# Substitutions in a nanobody against a SelT/selW/selH selenoprotein domain

An arginine projects from a helix in the middle of the modelled binding site on the target, a SelT/selW/selH selenoprotein domain from a Nitrospirota bacterium. Its long stem offers a surface for packing, and its charged tip can pair with an acid. All structures here, and the binding verdicts drawn from them, are computed rather than measured.

Target sequence: MKIVIKYCRVCNYLPIAARLGLDIKNEFGLDVEYKAAGSGVFDLFCDGELIYSKLGEGDRFPKKGEAVSLLKKEIEKRK

Starting nanobody: QVQLQESGGGLVQAGGSLRLSCAASGTISSFDFMGWYRQAPGKEREFVATIFSEGFRIYADSVKGRFTISRDNAKNTVYLQMNSLKPEDTAVYYCAVNLEGGYGPSREYYYWGQGTQVTVSS

The predicted pose of the binder on its target:
Amino acid sequence: MKIVIKYCRVCNYLPIAARLGLDIKNEFGLDVEYKAAGSGVFDLFCDGELIYSKLGEGDRFPKKGEAVSLLKKEIEKRK
Amino acid sequence: QVQLQESGGGLVQAGGSLRLSCAASGTISSFDFMGWYRQAPGKEREFVATIFSEGFRIYADSVKGRFTISRDNAKNTVYLQMNSLKPEDTAVYYCAVNLEGGYGPSREYYYWGQGTQVTVSS
């Protein structure tokens, strides 16, 4: 299972992406790959499937626990 | 509820060192991460270094190997040791903290210091 966070590097989202990646690792024991992007992107993928998109949610970062809950549901579907 | 006080900026010759300090008042034990950003004249603010509550650290490529972020748990203080300084490091350095409760910038969970000037002469 491959978890990817795409984040706008020039927007300085790397610390935010790393925070989310650490939360995912703490909750599921999954390693997270970080990919630089632009244009205000902050997207979470599980095996290529989009789990959360900041721009897709009306330019809103996930709340604490929100992305983890969505990912938990996706993991449960794959069992 | 969090106030950040920065110190340690100043004028230094290229190749020199400075140590910046950022003291946080309030519940530093509940933060998600603290870090440093900088803004040079005519440029956008850029990420420099972050330390997470777990102790993990990340750095911008431009400062990796020269700058070290560290934390004094007893004093609610984060430091940025800047070695081998270059004129390109000249900027206002801002401390920031992200408190638990959410991701991304928010006036409820994300606080900034007022900045401290670092000037590196050639």
């Amino acid at each position: 299972m491959k978890i990817v966070i795409k984040y706008c590097r020039v927007c300085n989202y790397l610390p935010i992406a790393a925070r989310l990646g650490l939360d995912i690792k703490n909750e599921f024991g999954l390693d997270v790959e970080y990919k630089a992007a632009g244009s205000g992107v902050f997207d979470l993928f599980c095996d290529g499937e989009l789990i959360y998109s900041k721009l897709g949610e009306g330019d809103r970062f996930p709340k604490k626990g929100e992305a983890v809950s969505l990912l938990k549901k996706e993991i449960e579907k794959r069992k | 509820q969090v106030q950040l006080q920065e110190s340690g900026g100043g004028l230094v010759q290229a190749g020199g060192s400075l140590r910046l300090s950022c003291a946080a008042s309030g519940t530093i034990s509940s933060f998600d991460f603290m870090g440093w950003y900088r803004q040079a004249p005519g440029k956008e603010r850029e990420f420099v270094a972050t330390i997470f509550s777990e102790g993990f650290r990340i750095y911008a490529d431009s400062v990796k190997g020269r700058f070290t972020i560290s934390r004094d748990n007893a004093k609610n203080t984060v430091y940025l040791q800047m070695n081998s300084l270059k004129p390109e490091d000249t900027a206002v350095y801002y401390c920031a903290v992200n408190l638990e409760g959410g991701y991304g910038p928010s006036r409820e969970y994300y606080y900034w210091g007022q900045g401290t000037q670092v000037t590196v002469s050639s």

Numbering is sequential along each chain and follows no antibody scheme. At the start, that arginine, target Arg19, is surrounded by binder Asp32 and Phe33 in CDR1, Phe52 and Glu54 in CDR2, and Tyr103 in CDR3. Each mutant is made from the current lead, initially the starting nanobody.

## 1. Phenylalanine 56 to leucine

Binder Phe56, in CDR2, rests against target Leu22. With leucine here, the binder is predicted to hold the target much as before. Leucine keeps the hydrophobic contact, suggesting that a ring is unnecessary. The starting design remains the current lead.

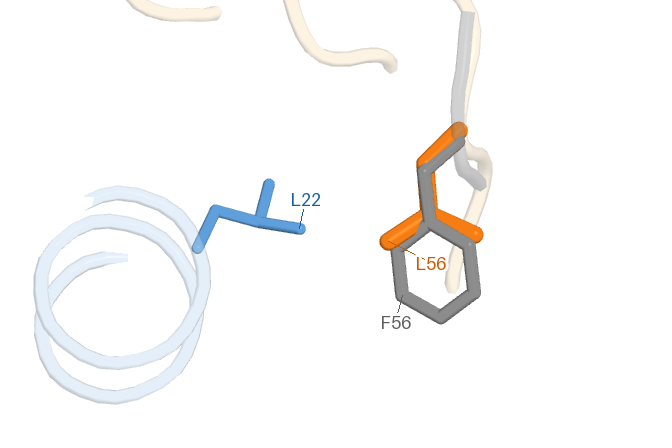
Phenylalanine 56 to leucine beside target Leu22, with the old side chain gray, the new one orange and the target blue. Throughout, dashed lines are the polar contacts of just the one model drawn; the text follows the consensus of the predictions, so the two can differ.

## 2. Phenylalanine 56 to valine

The same binder ring beside target Leu22 now becomes valine. This swap is expected to make a stronger binder, and the mutant becomes the current lead. Val56 still meets target Leu22, while binder Ile58 loses target Pro15. A compact side chain may fit more easily, though the contacts do not explain the gain.

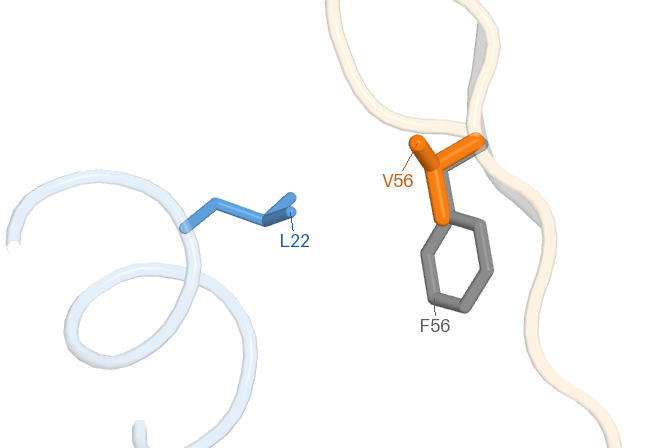
Phenylalanine 56 to valine, with target Leu22.

## 3. Isoleucine 58 to valine

Binder Ile58, in CDR2, touches target Leu14. Following its substitution with valine, the binder is predicted to bind about as tightly as the current lead, which stays. Val58 still reaches target Leu14, and binder Tyr103 gains target Phe61. The extra carbon of isoleucine appears dispensable.

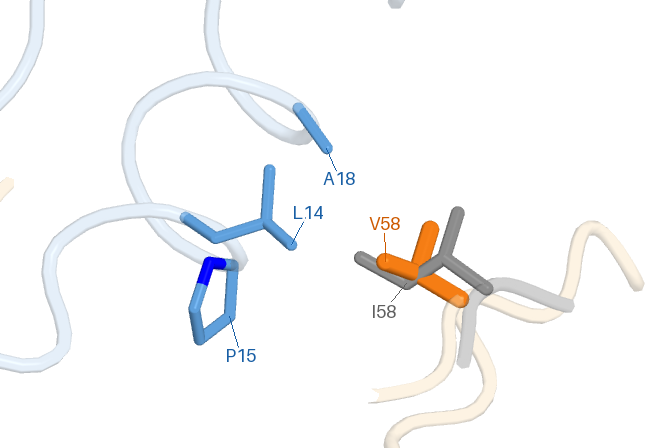
Isoleucine 58 to valine, with target Leu14, Pro15 and Ala18.

## 4. Asparagine 98 to glycine

Binder Asn98, in CDR3, has no persistent contact with the target. For glycine, the prediction is worse binding, so asparagine stays. Glycine makes no lasting contact either, but binder Phe33 loses target Arg19 and binder Thr50 loses target Pro15. Asparagine may support the loop from within, where glycine would add flexibility.

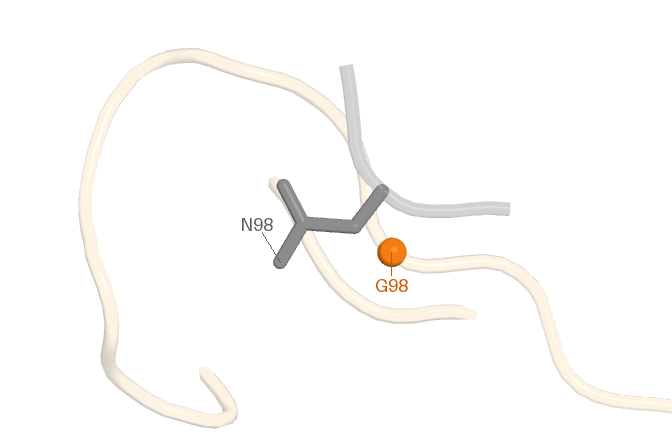
Asparagine 98 to glycine, with no target residue near enough to draw.

## 5. Phenylalanine 52 to tyrosine and glycine 102 to glutamine

Binder Phe52 lies across target Pro15, Ala18, Arg19 and Leu22, while Gly102 in CDR3 grazes target Lys64. The computed verdict is an improved binder, and both substitutions enter the current lead.

Tyr52 keeps the packing and adds a hydrogen bond to the backbone of target Pro15, while Gln102 still only brushes target Lys64. Binder Ile58 regains target Pro15, binder Phe47 loses target Leu14, and the backbone hydrogen bond between binder Asp32 and target Arg19 disappears. This mutant alone cannot apportion the credit.

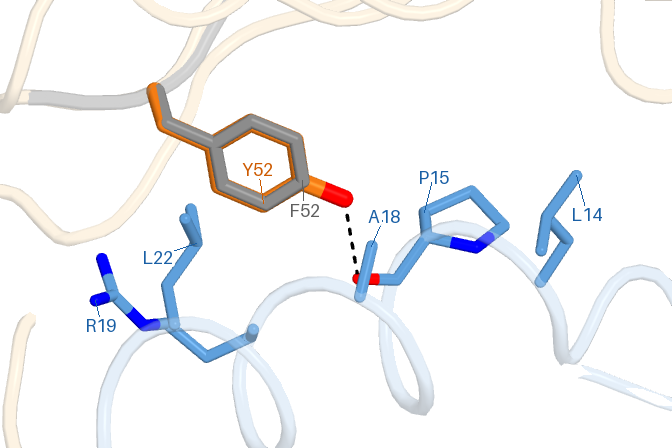
Phenylalanine 52 to tyrosine, with target Leu14, Pro15, Ala18, Arg19 and Leu22.

## 6. Phenylalanine 33 to glutamine

Binder Phe33 leans on target Arg19. With glutamine, the binder is expected to bind less avidly, and the substitution is dropped. Gln33 only skims target Pro15 and Arg19. Binder Tyr52 and Ile58 lose their packing against target Pro15, and binder Asp32 loses its salt bridge to target Lys64. A flexible polar chain probably cannot replace the ring's broad face.

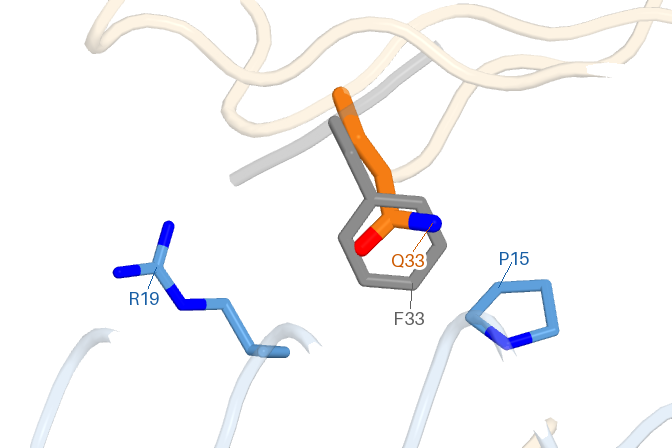
Phenylalanine 33 to glutamine, with target Pro15 and Arg19.

## 7. Isoleucine 58 to methionine

Binder Ile58 now contacts target Leu14 and Pro15. Swapping in methionine is predicted to leave a weaker binder, so isoleucine stays. Met58 keeps both partners and adds target Ala18, while binder Phe47 loses its packing against target Asn12. The contacts give no clear explanation, but a longer, more flexible chain may cost more to hold in place.

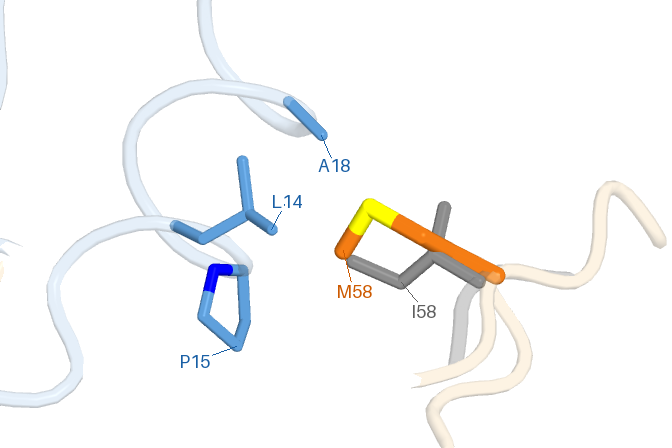
Isoleucine 58 to methionine, with target Leu14, Pro15 and Ala18.

## 8. Tyrosine 103 to aspartate

Binder Tyr103 sits between the target's helix (Ile16, Arg19, Leu20, Asp23) and loop (Pro62, Lys63, Lys64), hydrogen bonding to Asp23. Following substitution with aspartate, modelled binding is less tight, and the current lead stands.

Asp103 makes only a backbone-to-backbone hydrogen bond with target Lys64. Binder Glu100 pairs with that lysine, but binder Phe47 and Pro105 lose target Asn12 and Phe61, respectively. A short acid probably cannot fill this largely nonpolar space.

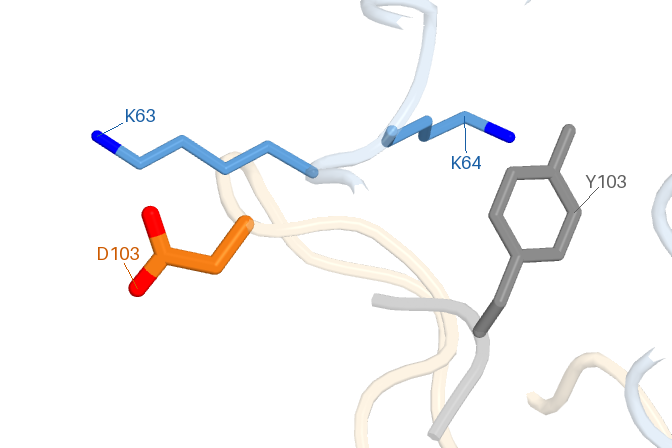
Tyrosine 103 to aspartate, with target Lys63 and Lys64 and the old binder laid onto the new pose.

## 9. Aspartate 32 to glutamate and glutamate 54 to serine

Binder Asp32 touches target Arg19 and forms a salt bridge with target Lys64. Binder Glu54 pairs with the target's Arg19 and hydrogen bonds to its Asn26, near the like-charged Asp23. In short, predicted binding is far worse, and neither substitution is kept. No reliable pose emerges. Removing an acid beside the arginine may contribute, but the two effects cannot be separated.

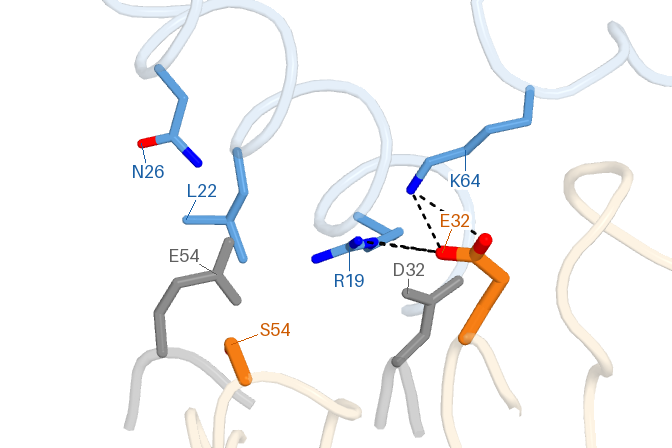
Aspartate 32 to glutamate and glutamate 54 to serine, with target Arg19, Leu22, Asn26 and Lys64.

## 10. Aspartate 32 to isoleucine

Binder Asp32, the partner of target Arg19 and Lys64, now changes alone. The modelled verdict is an impaired binder, so aspartate stays. Ile32 still touches the arginine but cannot form a salt bridge, and binder Glu54 loses its hydrogen bond to target Asn26. Although binder Glu100 picks up the lysine, this basic patch seems to prefer an acid at position 32.

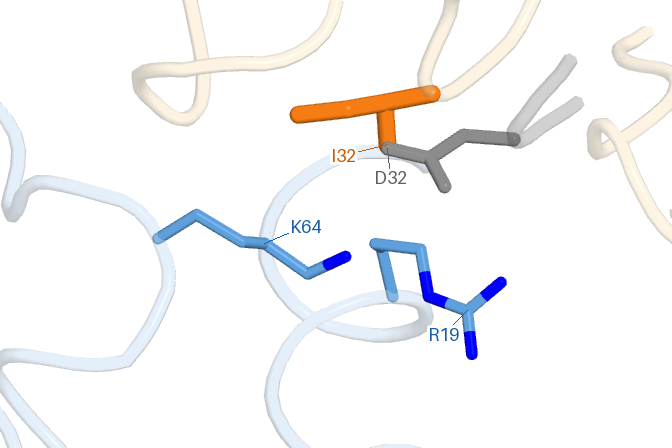
Aspartate 32 to isoleucine, with target Arg19 and Lys64.

## 11. Isoleucine 58 to phenylalanine and proline 105 to tyrosine

Binder Ile58 meets target Leu14 and Pro15, and Pro105 in CDR3 rests on target Phe61. With both substitutions, the binder is predicted to bind far less avidly, and both are dropped.

The pose shifts, with Phe58 against target Ala18 and Tyr34. Tyr105 takes over contacts with target Arg19 and Leu20 from binder Tyr103, along with the hydrogen bond to target Asp23. The added bulk may force a poorer arrangement, though either ring could be responsible.

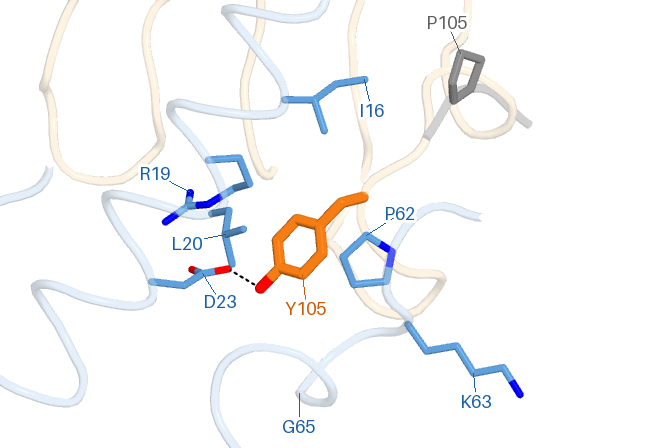
Proline 105 to tyrosine, with target Ile16, Arg19, Leu20, Asp23 and Pro62 and the old binder laid onto the new pose.

## 12. Tyrosine 52 to phenylalanine

Binder Tyr52 covers the target helix and hydrogen bonds to its backbone at Pro15. Swapping phenylalanine back in is expected to give about as good a binder, and the current lead keeps tyrosine. Phe52 loses the bond but retains the packing. The hydroxyl thus appears optional, pointing to binder Gln102 as the likelier source of the gain in mutant 5, although its marginal contact does not explain why.

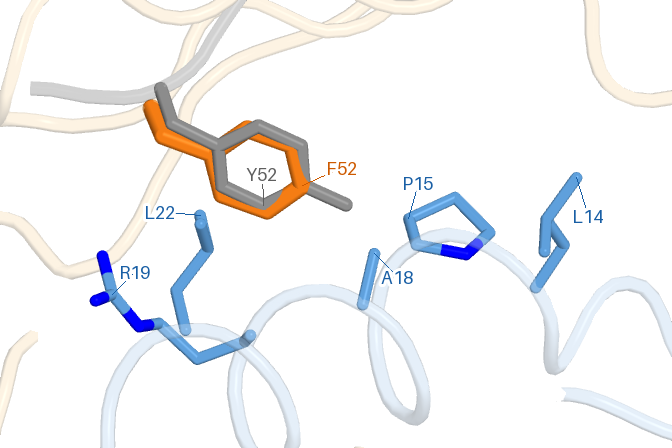
Tyrosine 52 to phenylalanine, with target Leu14, Pro15, Ala18, Arg19 and Leu22.

## 13. Threonine 50 to asparagine and tyrosine 103 to histidine

Binder Thr50, in CDR2, touches target Pro15, while binder Tyr103 bridges the target's helix and loop. Following both substitutions, computed binding is far less tight, and neither is kept. Asn50 hardly reaches the proline, and His103 retains only target Lys64. Binder Phe33 also loses target Arg19, and binder Asp32 its salt bridge. Loosening two parts of the interface together may explain the large decline.

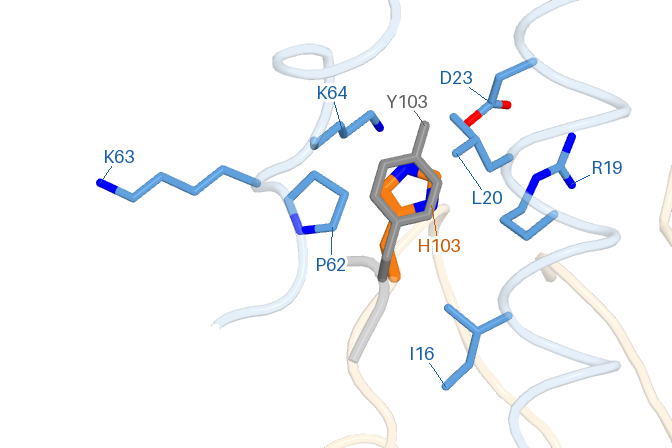
Tyrosine 103 to histidine, with target Ile16, Arg19, Leu20, Asp23 and Pro62 to Lys64.

## 14. Phenylalanine 33 to leucine

Binder Phe33, lying against target Arg19, becomes leucine. The prediction, briefly, is far worse binding, so phenylalanine stays. Leu33 makes only glancing contact with target Pro15 and Arg19. Taken with the glutamine mutant, this suggests that the flat ring matters beyond hydrophobicity alone.

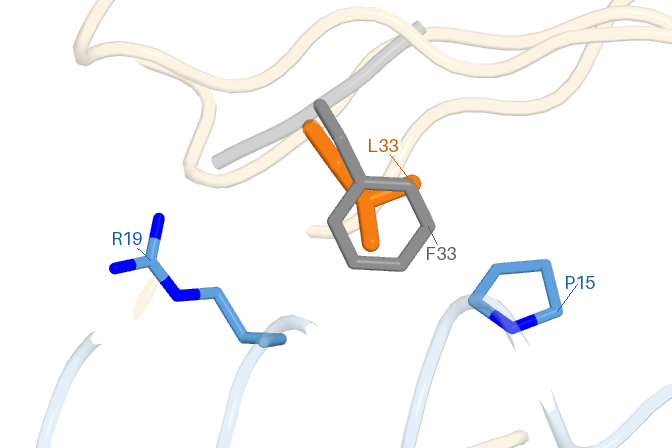
Phenylalanine 33 to leucine, with target Pro15 and Arg19.

## 15. Tyrosine 103 to glutamine

Binder Tyr103, wedged between helix and loop and bonded to target Asp23, becomes glutamine. The predicted verdict is an impaired binder, and tyrosine stays. Gln103 has no lasting target contact, although binder Asp61 gains a salt bridge to target Arg9. Since a neutral replacement also falls short, the missing ring probably matters more than charge.

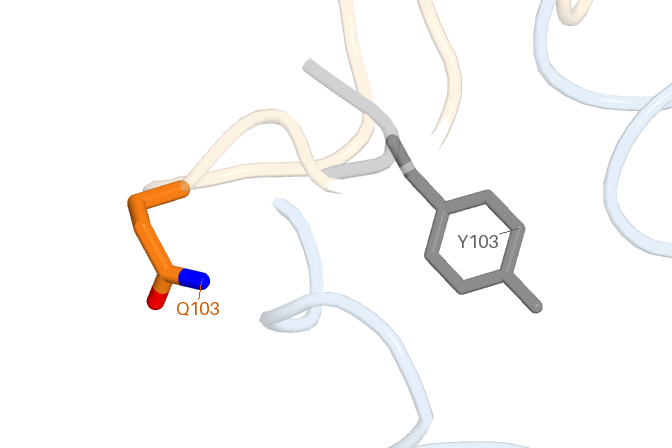
Tyrosine 103 to glutamine, with the old binder laid onto the new pose and no target residue near enough to draw.

## 16. Phenylalanine 33 to leucine and glutamate 54 to aspartate

Binder Phe33 and Glu54 both engage target Arg19, and the glutamate also bonds to target Asn26. With both replaced, the binder is expected to bind far less avidly, and the current lead stands. The pose is too uncertain to assign contacts. Leu33 alone already causes a large predicted loss, so the effect of shortening the acid is unknown.

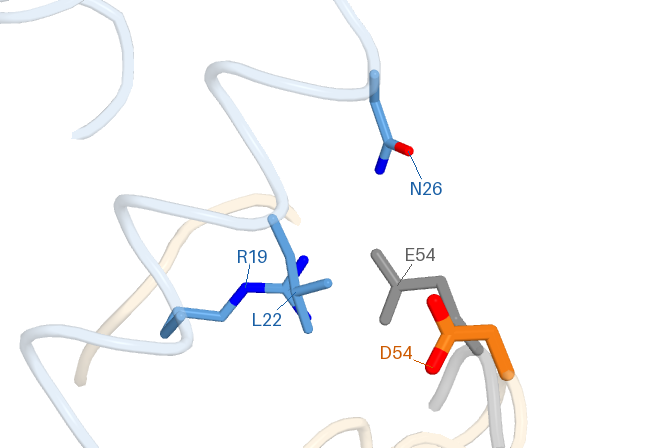
Glutamate 54 to aspartate, with target Arg19, Leu22 and Asn26 and the mutant laid onto the earlier design's pose.

## 17. Glycine 104 to threonine

Binder Gly104, in CDR3, lightly brushes target Ile16 and Phe61. Swapping in threonine is predicted to give a stronger binder, which becomes the current lead. Thr104 itself still only grazes those residues, but binder Pro105 and Tyr110 gain target Ile16. Binder Phe47 shifts its packing from target Asn12 to Leu14, while binder Asp32 and Ile58 lose target Lys64 and Pro15, respectively. Threonine may act indirectly by restraining the loop.

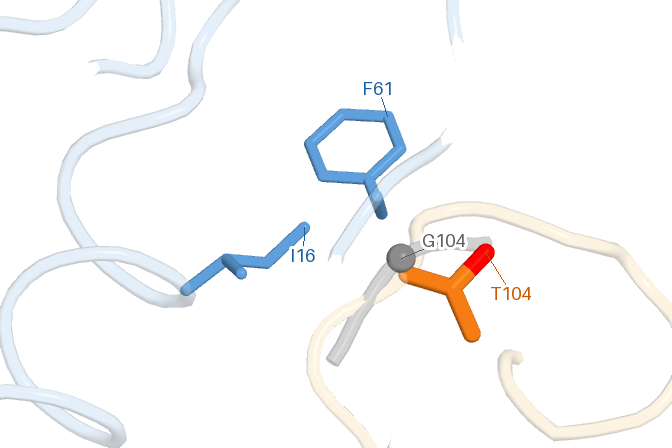
Glycine 104 to threonine, with target Ile16 and Phe61.

## The final design and the target's preferences

Mutant 17 is the best design, with far better predicted binding than the start. It carries phenylalanine 52 to tyrosine, phenylalanine 56 to valine, glycine 102 to glutamine and glycine 104 to threonine.

Final sequence: QVQLQESGGGLVQAGGSLRLSCAASGTISSFDFMGWYRQAPGKEREFVATIYSEGVRIYADSVKGRFTISRDNAKNTVYLQMNSLKPEDTAVYYCAVNLEGQYTPSREYYYWGQGTQVTVSS

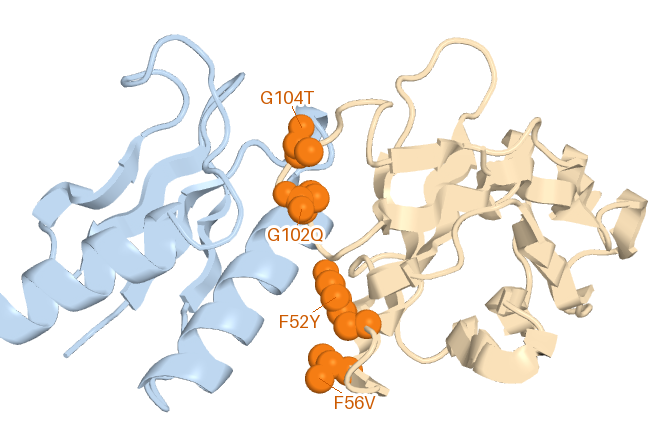
The final complex, with the target pale blue, the binder pale orange and side chains that differ from the start as orange spheres.

The predictions favor aromatic rings around target Arg19: phenylalanine at binder position 33, phenylalanine or tyrosine at 52, and tyrosine at 103, which spans helix and loop and hydrogen bonds to target Asp23. They also favor keeping binder Asp32 and Glu54, both paired with the arginine in the final model, although Glu54 is never changed alone. Binder framework residues Tyr37, Arg45 and Phe47 hold target Asn12 and are untested.

Beside target Leu22 and Leu14, compact branched side chains fare best: valine at binder position 56, and isoleucine or valine at 58. In CDR3, the predictions favor Asn98, Thr104 and probably Gln102 over glycine, despite little direct contact. They argue against nonaromatic replacements at binder positions 33 and 103, a hydrophobic residue at 32, a longer chain at 58, and rings added together at 58 and 105.